User: How does this 77-residue minibinder sit on its target, a phosphomevalonate dehydratase small subunit-like domain-containing protein from Bacillota?

Starting design: DLQEIVKENVDVAEEIDGEDAEAKAKARKVFEANAAELLKEFLKNKKPNDPKLLRKLIKILRKNKRQLRQIKKEAQQ

Target: MEKITVKCKTAVYGNVRAELLWANEPMSFWGTVDPRSGVIRDNRHSLYQKNMSGKVLAFTTPKGSSGTGLIILEQIRIGCAPAAIINLRSDPVVLTGPIIAKRFYNVDIPVVNISEEDYAKLEGAKEVEFFADRDEIHVYY

Predicted structure:
């Protein structure tokens, strides 16, 4: 696989390498994601019918105030949570899930923010790797 | 206990997802306010597995569930 290195701002650290599920649009989990399976059930979303379970989920920004963090926590309990999250910026709605997961579930779901320019480079990538000890991701094609 | 209150919140949120746009808009405001409060508590307290933090999180999530339940009740009237 070809690889590039992308600098990031890390909101939640962790060691993960997984398949990328990439969207060039915002995402709200409530109403869009089936919390019991990890399937994207909103037919207007570009990832409709894809399953985020165990994958790196990339979306541009959170879409409204939708309980995303609580849904991620429930997905962790069920075993269908994403492995990691990439977006342009994070907010409390997204961050509270992974933060609670790290502290109280002993589960790492890395969350990183990257530039809009670097986000576009992820299109077509196969896997992304996250690190607990540095502010960069490795993108594999 | 934490996992149970999270599940209960998600269950009520799924019930409200089937309601009208006004109910869903109210629920979004509830989620936003309580998520901000949760994050503030985490920023104040960095100690792993702190029982005081856990109790505060559960209290906030119980409030979130009550607020969602009230929204659902009003939507059914």
């Amino acid at each position: 696989m070809e690889k590039i290195t992308v600098k990031c701002k890390t909101a939640v650290y962790g060691n993960v390498r997984a398949e990328l599920l990439w969207a060039n649009e915002p995402m709200s989990f409530w109403g869009t994601v089936d919390p019991r399976s990890g399937v994207i059930r909103d037919n207007r979303h570009s990832l409709y019918q894809k399953n985020m379970s165990g994958k790196v989920l990339a979306f541009t920004t959170p879409k409204g105030s939708s309980g995303t963090g609580l849904i991620i926590l429930e997905q962790i309990r069920i075993g269908c949570a994403p492995a990691a999250i990439i977006n342009l910026r994070s907010d409390p709605v997204v961050l509270t899930g992974p933060i609670i997961a790290k502290r109280f579930y002993n589960v790492d779901i890395p969350v990183v923010n990257i530039s809009e320019e670097d986000y576009a480079k992820l299109e077509g990538a196969k896997e992304v790797e996250f690190f607990a000890d540095r502010d960069e991701i490795h993108v594999y094609y | 206990d934490l996992q149970e209150i999270v599940k209960e919140n998600v269950d009520v949120a799924e019930e409200i997802d089937g309601e009208d746009a006004e109910a869903k808009a109210k629920a979004r405001k509830v989620f936003e306010a309580n998520a901000a409060e949760l994050l503030k508590e985490f920023l104040k307290n960095k100690k792993p597995n702190d029982p005081k933090l856990l109790r505060k999180l559960i209290k906030i999530l119980r409030k979130n569930k009550r607020q969602l339940r009230q929204i659902k009740k009003e939507a059914q009237q």

Reply: The binder has three helices. Helix 1 runs from the target's Tyr105 past Leu70 to Trp30, a loop residue. Helix 2 returns from Trp30 past Pro92 to Arg103, and helix 3 touches the target's Phe104 and Leu70. All structures and binding effects here are computed, not measured.

User: The best design so far is the template for each trial. What does Asp17Pro + Leu54Lys do to the starting one?

Reply: Asp17 in helix 1 touches the target's Trp30 and forms a salt bridge with Arg41; Leu54 in helix 3 meets its Phe104. The pair is expected to reduce affinity sharply. No reliable pose emerges. Proline may disrupt the helix, and lysine may spoil a nonpolar contact.

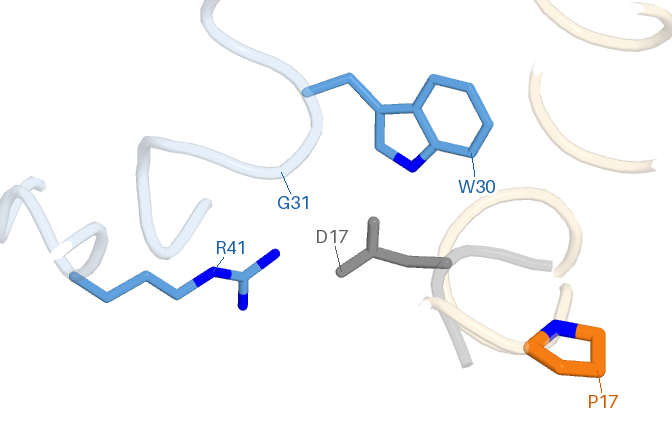
Asp17Pro overlaid on the template's pose near target Trp30 and Arg41, with the old side chain gray, the new one orange and target residues blue. Each close-up shows one of several predicted models, with close polar atoms joined by dashes; a bond that most other predictions lack is treated as absent in the text.

User: And Val6Tyr + Ala13Tyr?

Reply: In helix 1, Val6 lies against the target's Leu73 and Glu74, while Ala13 touches its Trp30 and makes a backbone hydrogen bond there. These swaps are expected to reduce affinity greatly. The binder has no dependable placement, perhaps because one or both rings lack room.

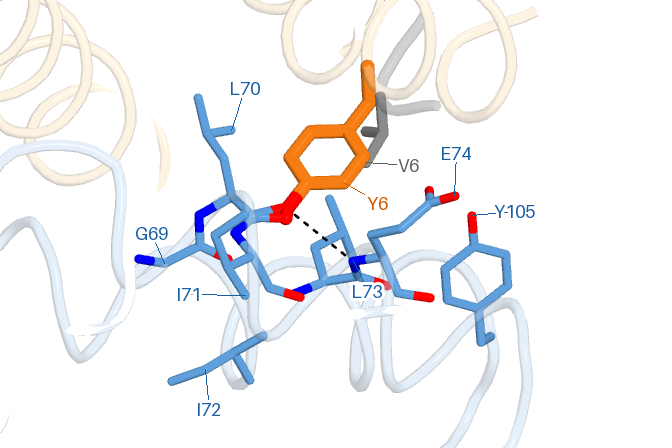
Val6Tyr beside target Leu70, Leu73 and Glu74.

User: What about Asp17Leu alone?

Reply: This replaces the aspartate beside the target's Trp30 and Arg41. It is expected to enhance affinity and becomes the template. Leu17 rests on the target's Trp30 and Gly31, and binder Arg28 gains a backbone hydrogen bond to target Ser66. Nonpolar cover for the tryptophan apparently outweighs the lost salt bridge.

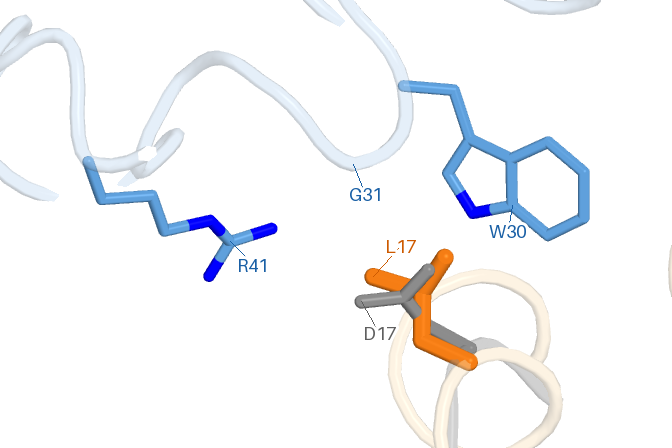
Asp17Leu with target Trp30, Gly31 and Arg41.

User: How does Ala13Met + Phe31Met fare?

Reply: Ala13 meets only the target's Trp30, whereas Phe31 in helix 2 meets its Trp30, Ser66, Gly67 and Leu70. Together the swaps are expected to enhance affinity, and both carry forward. Met13 keeps the hydrogen bond and extends to the target's Gly67, Leu70 and Ile71, while Met31 gives up Leu70. The flexible chains may share this space better, though neither can be credited alone.

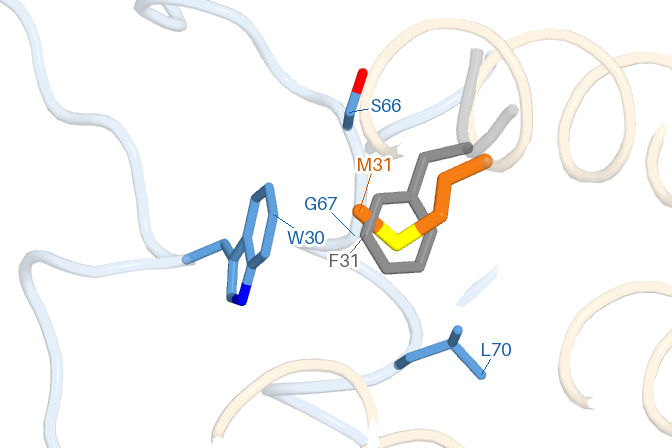
Phe31Met among target Trp30, Ser66, Gly67 and Leu70.

User: What happens with Leu61Asp?

Reply: Leu61 in helix 3 now only grazes the target's Leu70. Aspartate is expected to reduce affinity severely, and no trustworthy pose results. So faint a contact cannot explain that; the charge may destabilize the binder's own core.

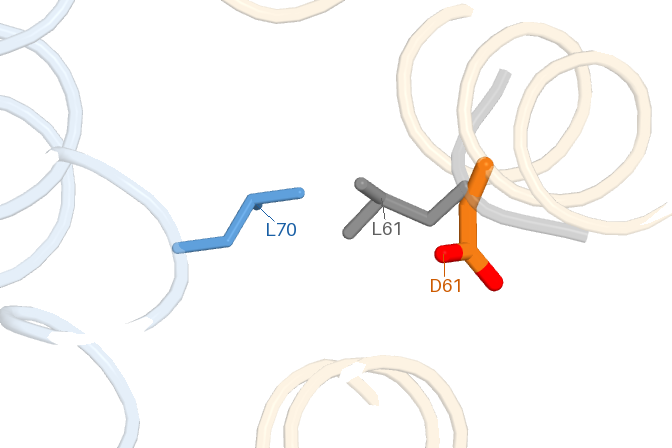
Leu61Asp near target Leu70.

User: And Lys7Tyr + Met13Val?

Reply: Lys7 in helix 1 touches the target's Glu74 and Arg77, close to its positively charged Arg36. Met13 spans the target's Trp30, Gly67, Leu70 and Ile71. This trial is expected to reduce affinity greatly, with no convincing pose. Valine's short reach and poor fit in helices may contribute, as may the tyrosine.

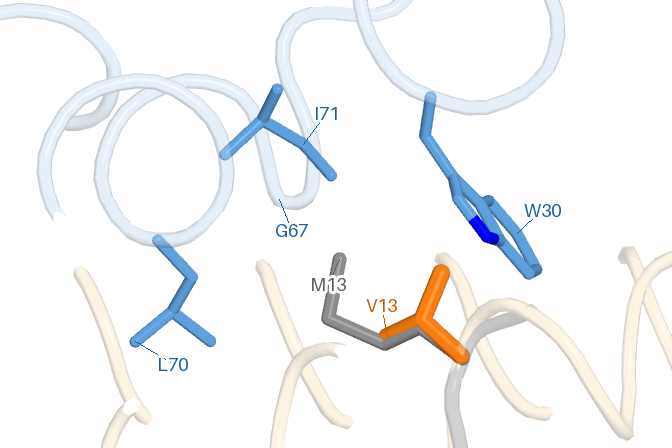
Met13Val overlaid on the template's pose, with target Trp30, Gly67, Leu70 and Ile71.

User: What if it is Lys7Tyr + Met13Leu?

Reply: The same lysine and methionine contacts are involved, and this pair is also expected to reduce affinity greatly. Tyr7 retains only the target's Arg77 and Leu13 only its Trp30, which binder Met31 no longer touches. Methionine's reach probably matters, but both trials include Lys7Tyr, so the cause stays uncertain.

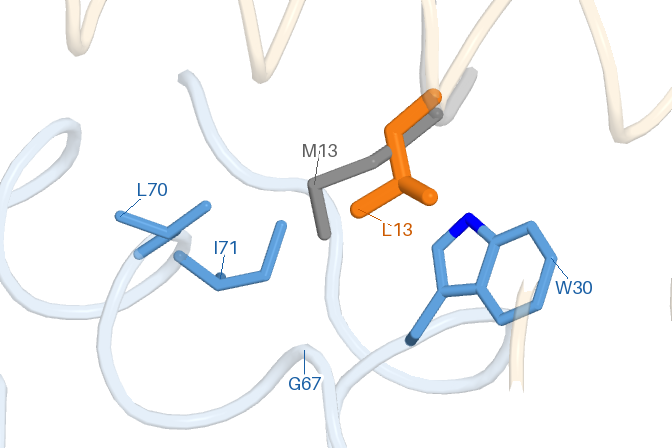
Met13Leu with target Trp30, Gly67, Leu70 and Ile71.

User: What does Glu32His do?

Reply: Glu32 in helix 2 just brushes the target's Ser66 and Val93. Affinity is expected to stay about the same, so the template stands. Histidine is equally peripheral, which probably explains the tolerance.

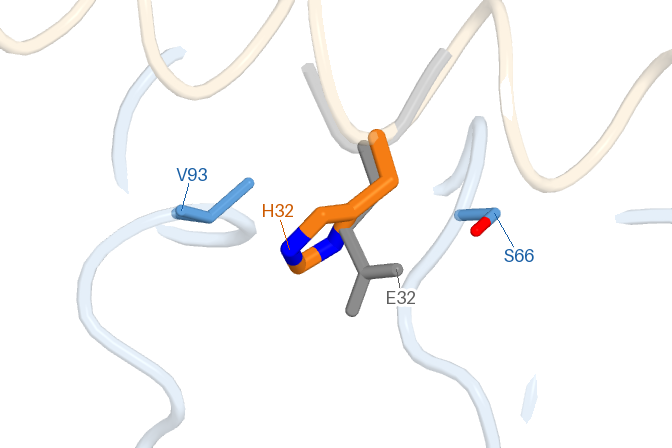
Glu32His near target Ser66 and Val93.

User: And Met31Val?

Reply: Met31 lies against the target's Trp30, Ser66 and Gly67. Shortening it is expected to reduce affinity. Valine misses Gly67, and the binder's Val6 and Asn9 lose target Leu70, although its Glu32 and Leu61 gain contacts. A longer chain seems to fill this spot better.

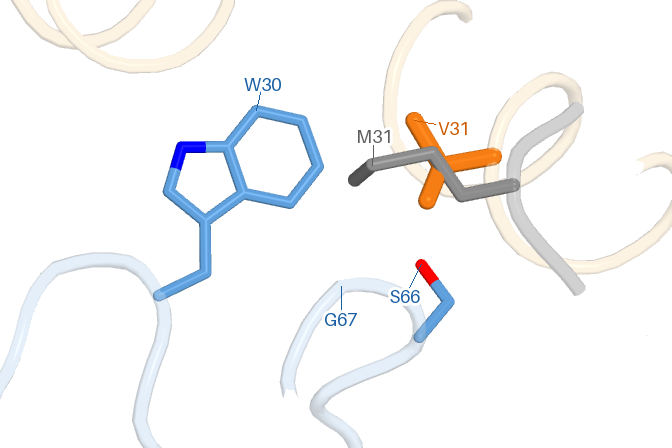
Met31Val beside target Trp30, Ser66 and Gly67.

User: How about Ala27Trp + Met31Thr?

Reply: Ala27 touches the target's Trp30, one helical turn from Met31 and its contacts with Trp30, Ser66 and Gly67. The combination is expected to reduce affinity. Trp27 reaches all three target residues, but Thr31 keeps only Ser66. The added ring apparently cannot stand in for methionine.

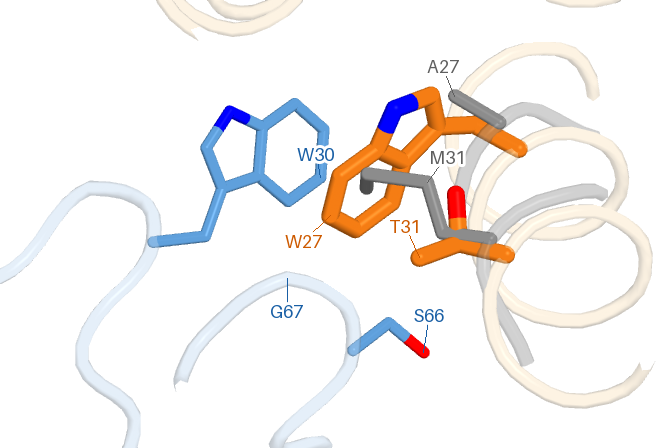
Ala27Trp + Met31Thr with target Trp30, Ser66 and Gly67.

User: What comes of Leu39Met + Phe42Leu?

Reply: Farther along helix 2, Leu39 touches the target's Pro92, and Phe42 its Ile99, Ile100, Arg103 and Phe104. These swaps are expected to enhance affinity, and both join the template. Met39 adds the target's Leu95, Thr96 and Ile99. Leu42 loses Phe104 but forms a backbone hydrogen bond to Arg103, which the binder's loop residues Lys46 and Asn49 now engage too. A longer chain beside a smaller one may let the binder settle closer to this target helix.

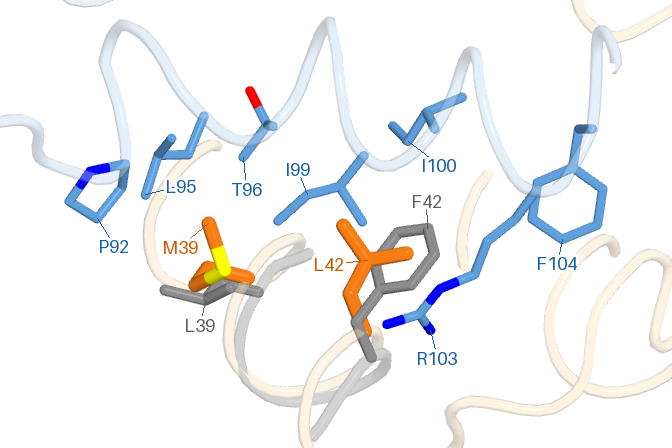
Leu39Met + Phe42Leu along target Pro92, Leu95, Ile99 and Arg103.

User: And Arg28His + Lys46Pro?

Reply: Arg28 in helix 2 touches the target's Trp30 and has a backbone hydrogen bond to Ser66; Lys46 leans on its Arg103. Little change in affinity is expected, and the template stays. His28 preserves both interactions, while Pro46 scarcely reaches Arg103, suggesting neither original side chain is essential.

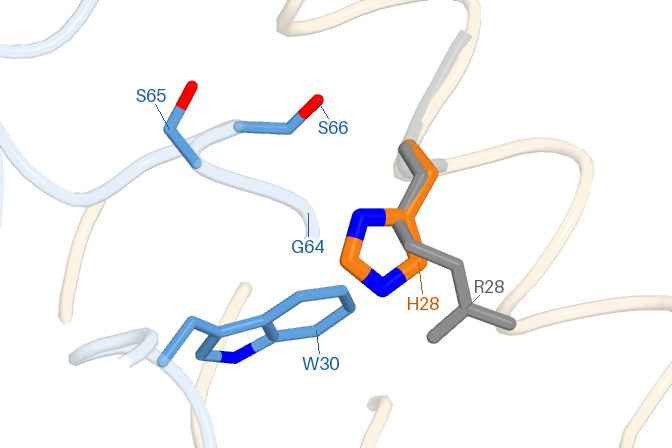
Arg28His near target Trp30 and Ser66.

User: What about Gln3Phe + Ala27Glu?

Reply: Gln3, early in helix 1, meets the target's Arg77 and Tyr105, and Ala27 its Trp30. This trial is expected to reduce affinity. Phe3 adds target Ile76 and Glu27 keeps Trp30, but the binder's Leu2, Lys7 and Met31 lose Phe104, Glu74 and Trp30, respectively. Either the bulk or the charge could be shifting the fit.

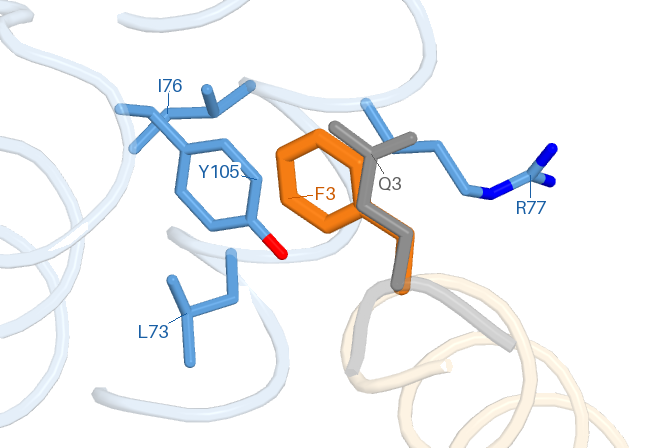
Gln3Phe beside target Ile76, Arg77 and Tyr105.

User: How does Leu17Ile compare?

Reply: Leu17 covers the target's Trp30 and Gly31. Isoleucine is expected to leave affinity essentially unchanged, so leucine stays. The contacts match, suggesting that either nonpolar shape serves.

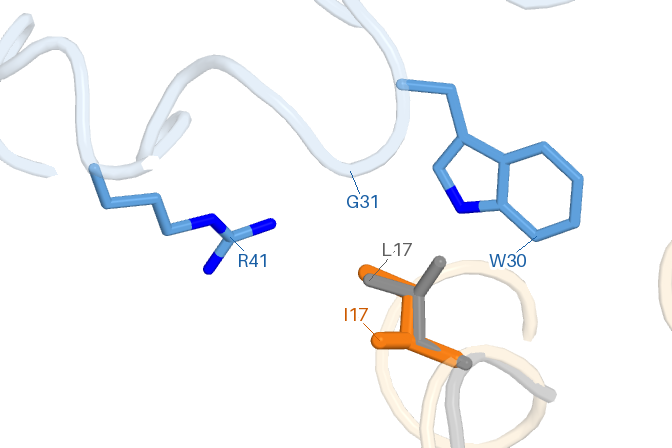
Leu17Ile with target Trp30 and Gly31.

User: And Glu32His + Lys56Arg?

Reply: Glu32 skims the target's Ser66, and Lys56 in helix 3 has no lasting target contact. Expected affinity holds roughly level, and neither swap is kept. His32 grazes the target's Ser66 and Val93 while Arg56 remains unengaged, so both probably lie outside the main interface.

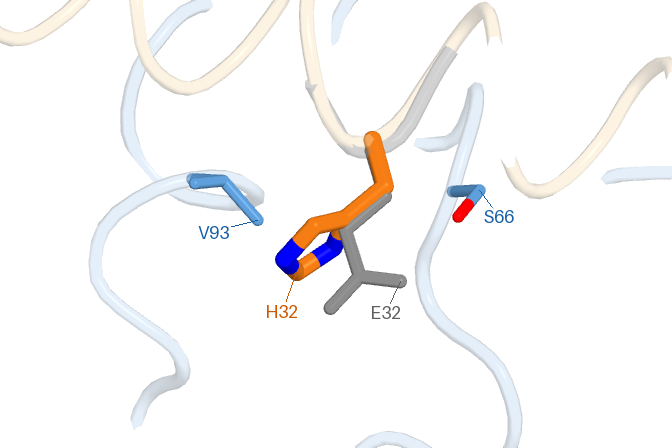
Glu32His beside target Ser66 and Val93.

User: What does Gln3Ala + Lys7Arg do?

Reply: Gln3 contacts the target's Arg77 and Tyr105, and Lys7 its Glu74 and Arg77. Affinity is expected to remain similar, leaving the template in place. Ala3 nearly loses contact, while Arg7 keeps both partners, though its charge sits near Arg77's. Glutamine's contribution may be small.

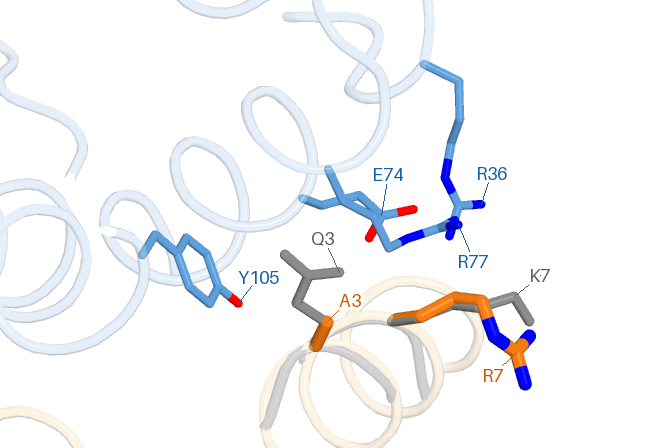
Gln3Ala + Lys7Arg near target Glu74, Arg77 and Tyr105.

User: Which design ranks best overall, and what does this target want?

Reply: The best carries Ala13Met + Asp17Leu + Phe31Met + Leu39Met + Phe42Leu, a set expected to enhance affinity greatly over the start, with a confidently predicted interface.

Final design: DLQEIVKENVDVMEEILGEDAEAKAKARKVMEANAAELMKELLKNKKPNDPKLLRKLIKILRKNKRQLRQIKKEAQQ

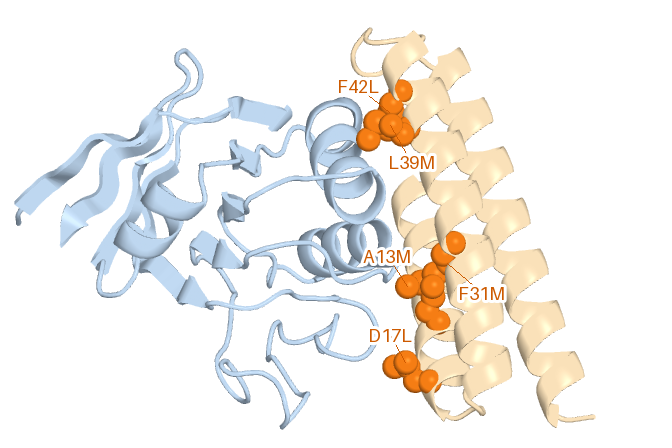
The final complex, with the target pale blue, the binder pale orange and side chains that differ from the start as orange spheres.

The predictions favor nonpolar side chains around the target's Trp30: leucine or isoleucine at binder position 17, and long, flexible methionines at 13 and 31, with Met13 reaching the target's Leu70 and Ile71. Along the target helix from Pro92 to Arg103, they favor binder Met39 paired with Leu42. Binder position 32 tolerates histidine, and the paired swaps at 28 and 46 make little difference.

They disfavor valine at binder position 31 and aspartate at 61, even though Leu61 hardly meets the target. On less certain evidence from paired swaps, they also argue against proline at 17, lysine at 54, tyrosine at 6, 7 or 13, valine or leucine at 13, threonine at 31, phenylalanine at 3, and tryptophan or glutamate at 27.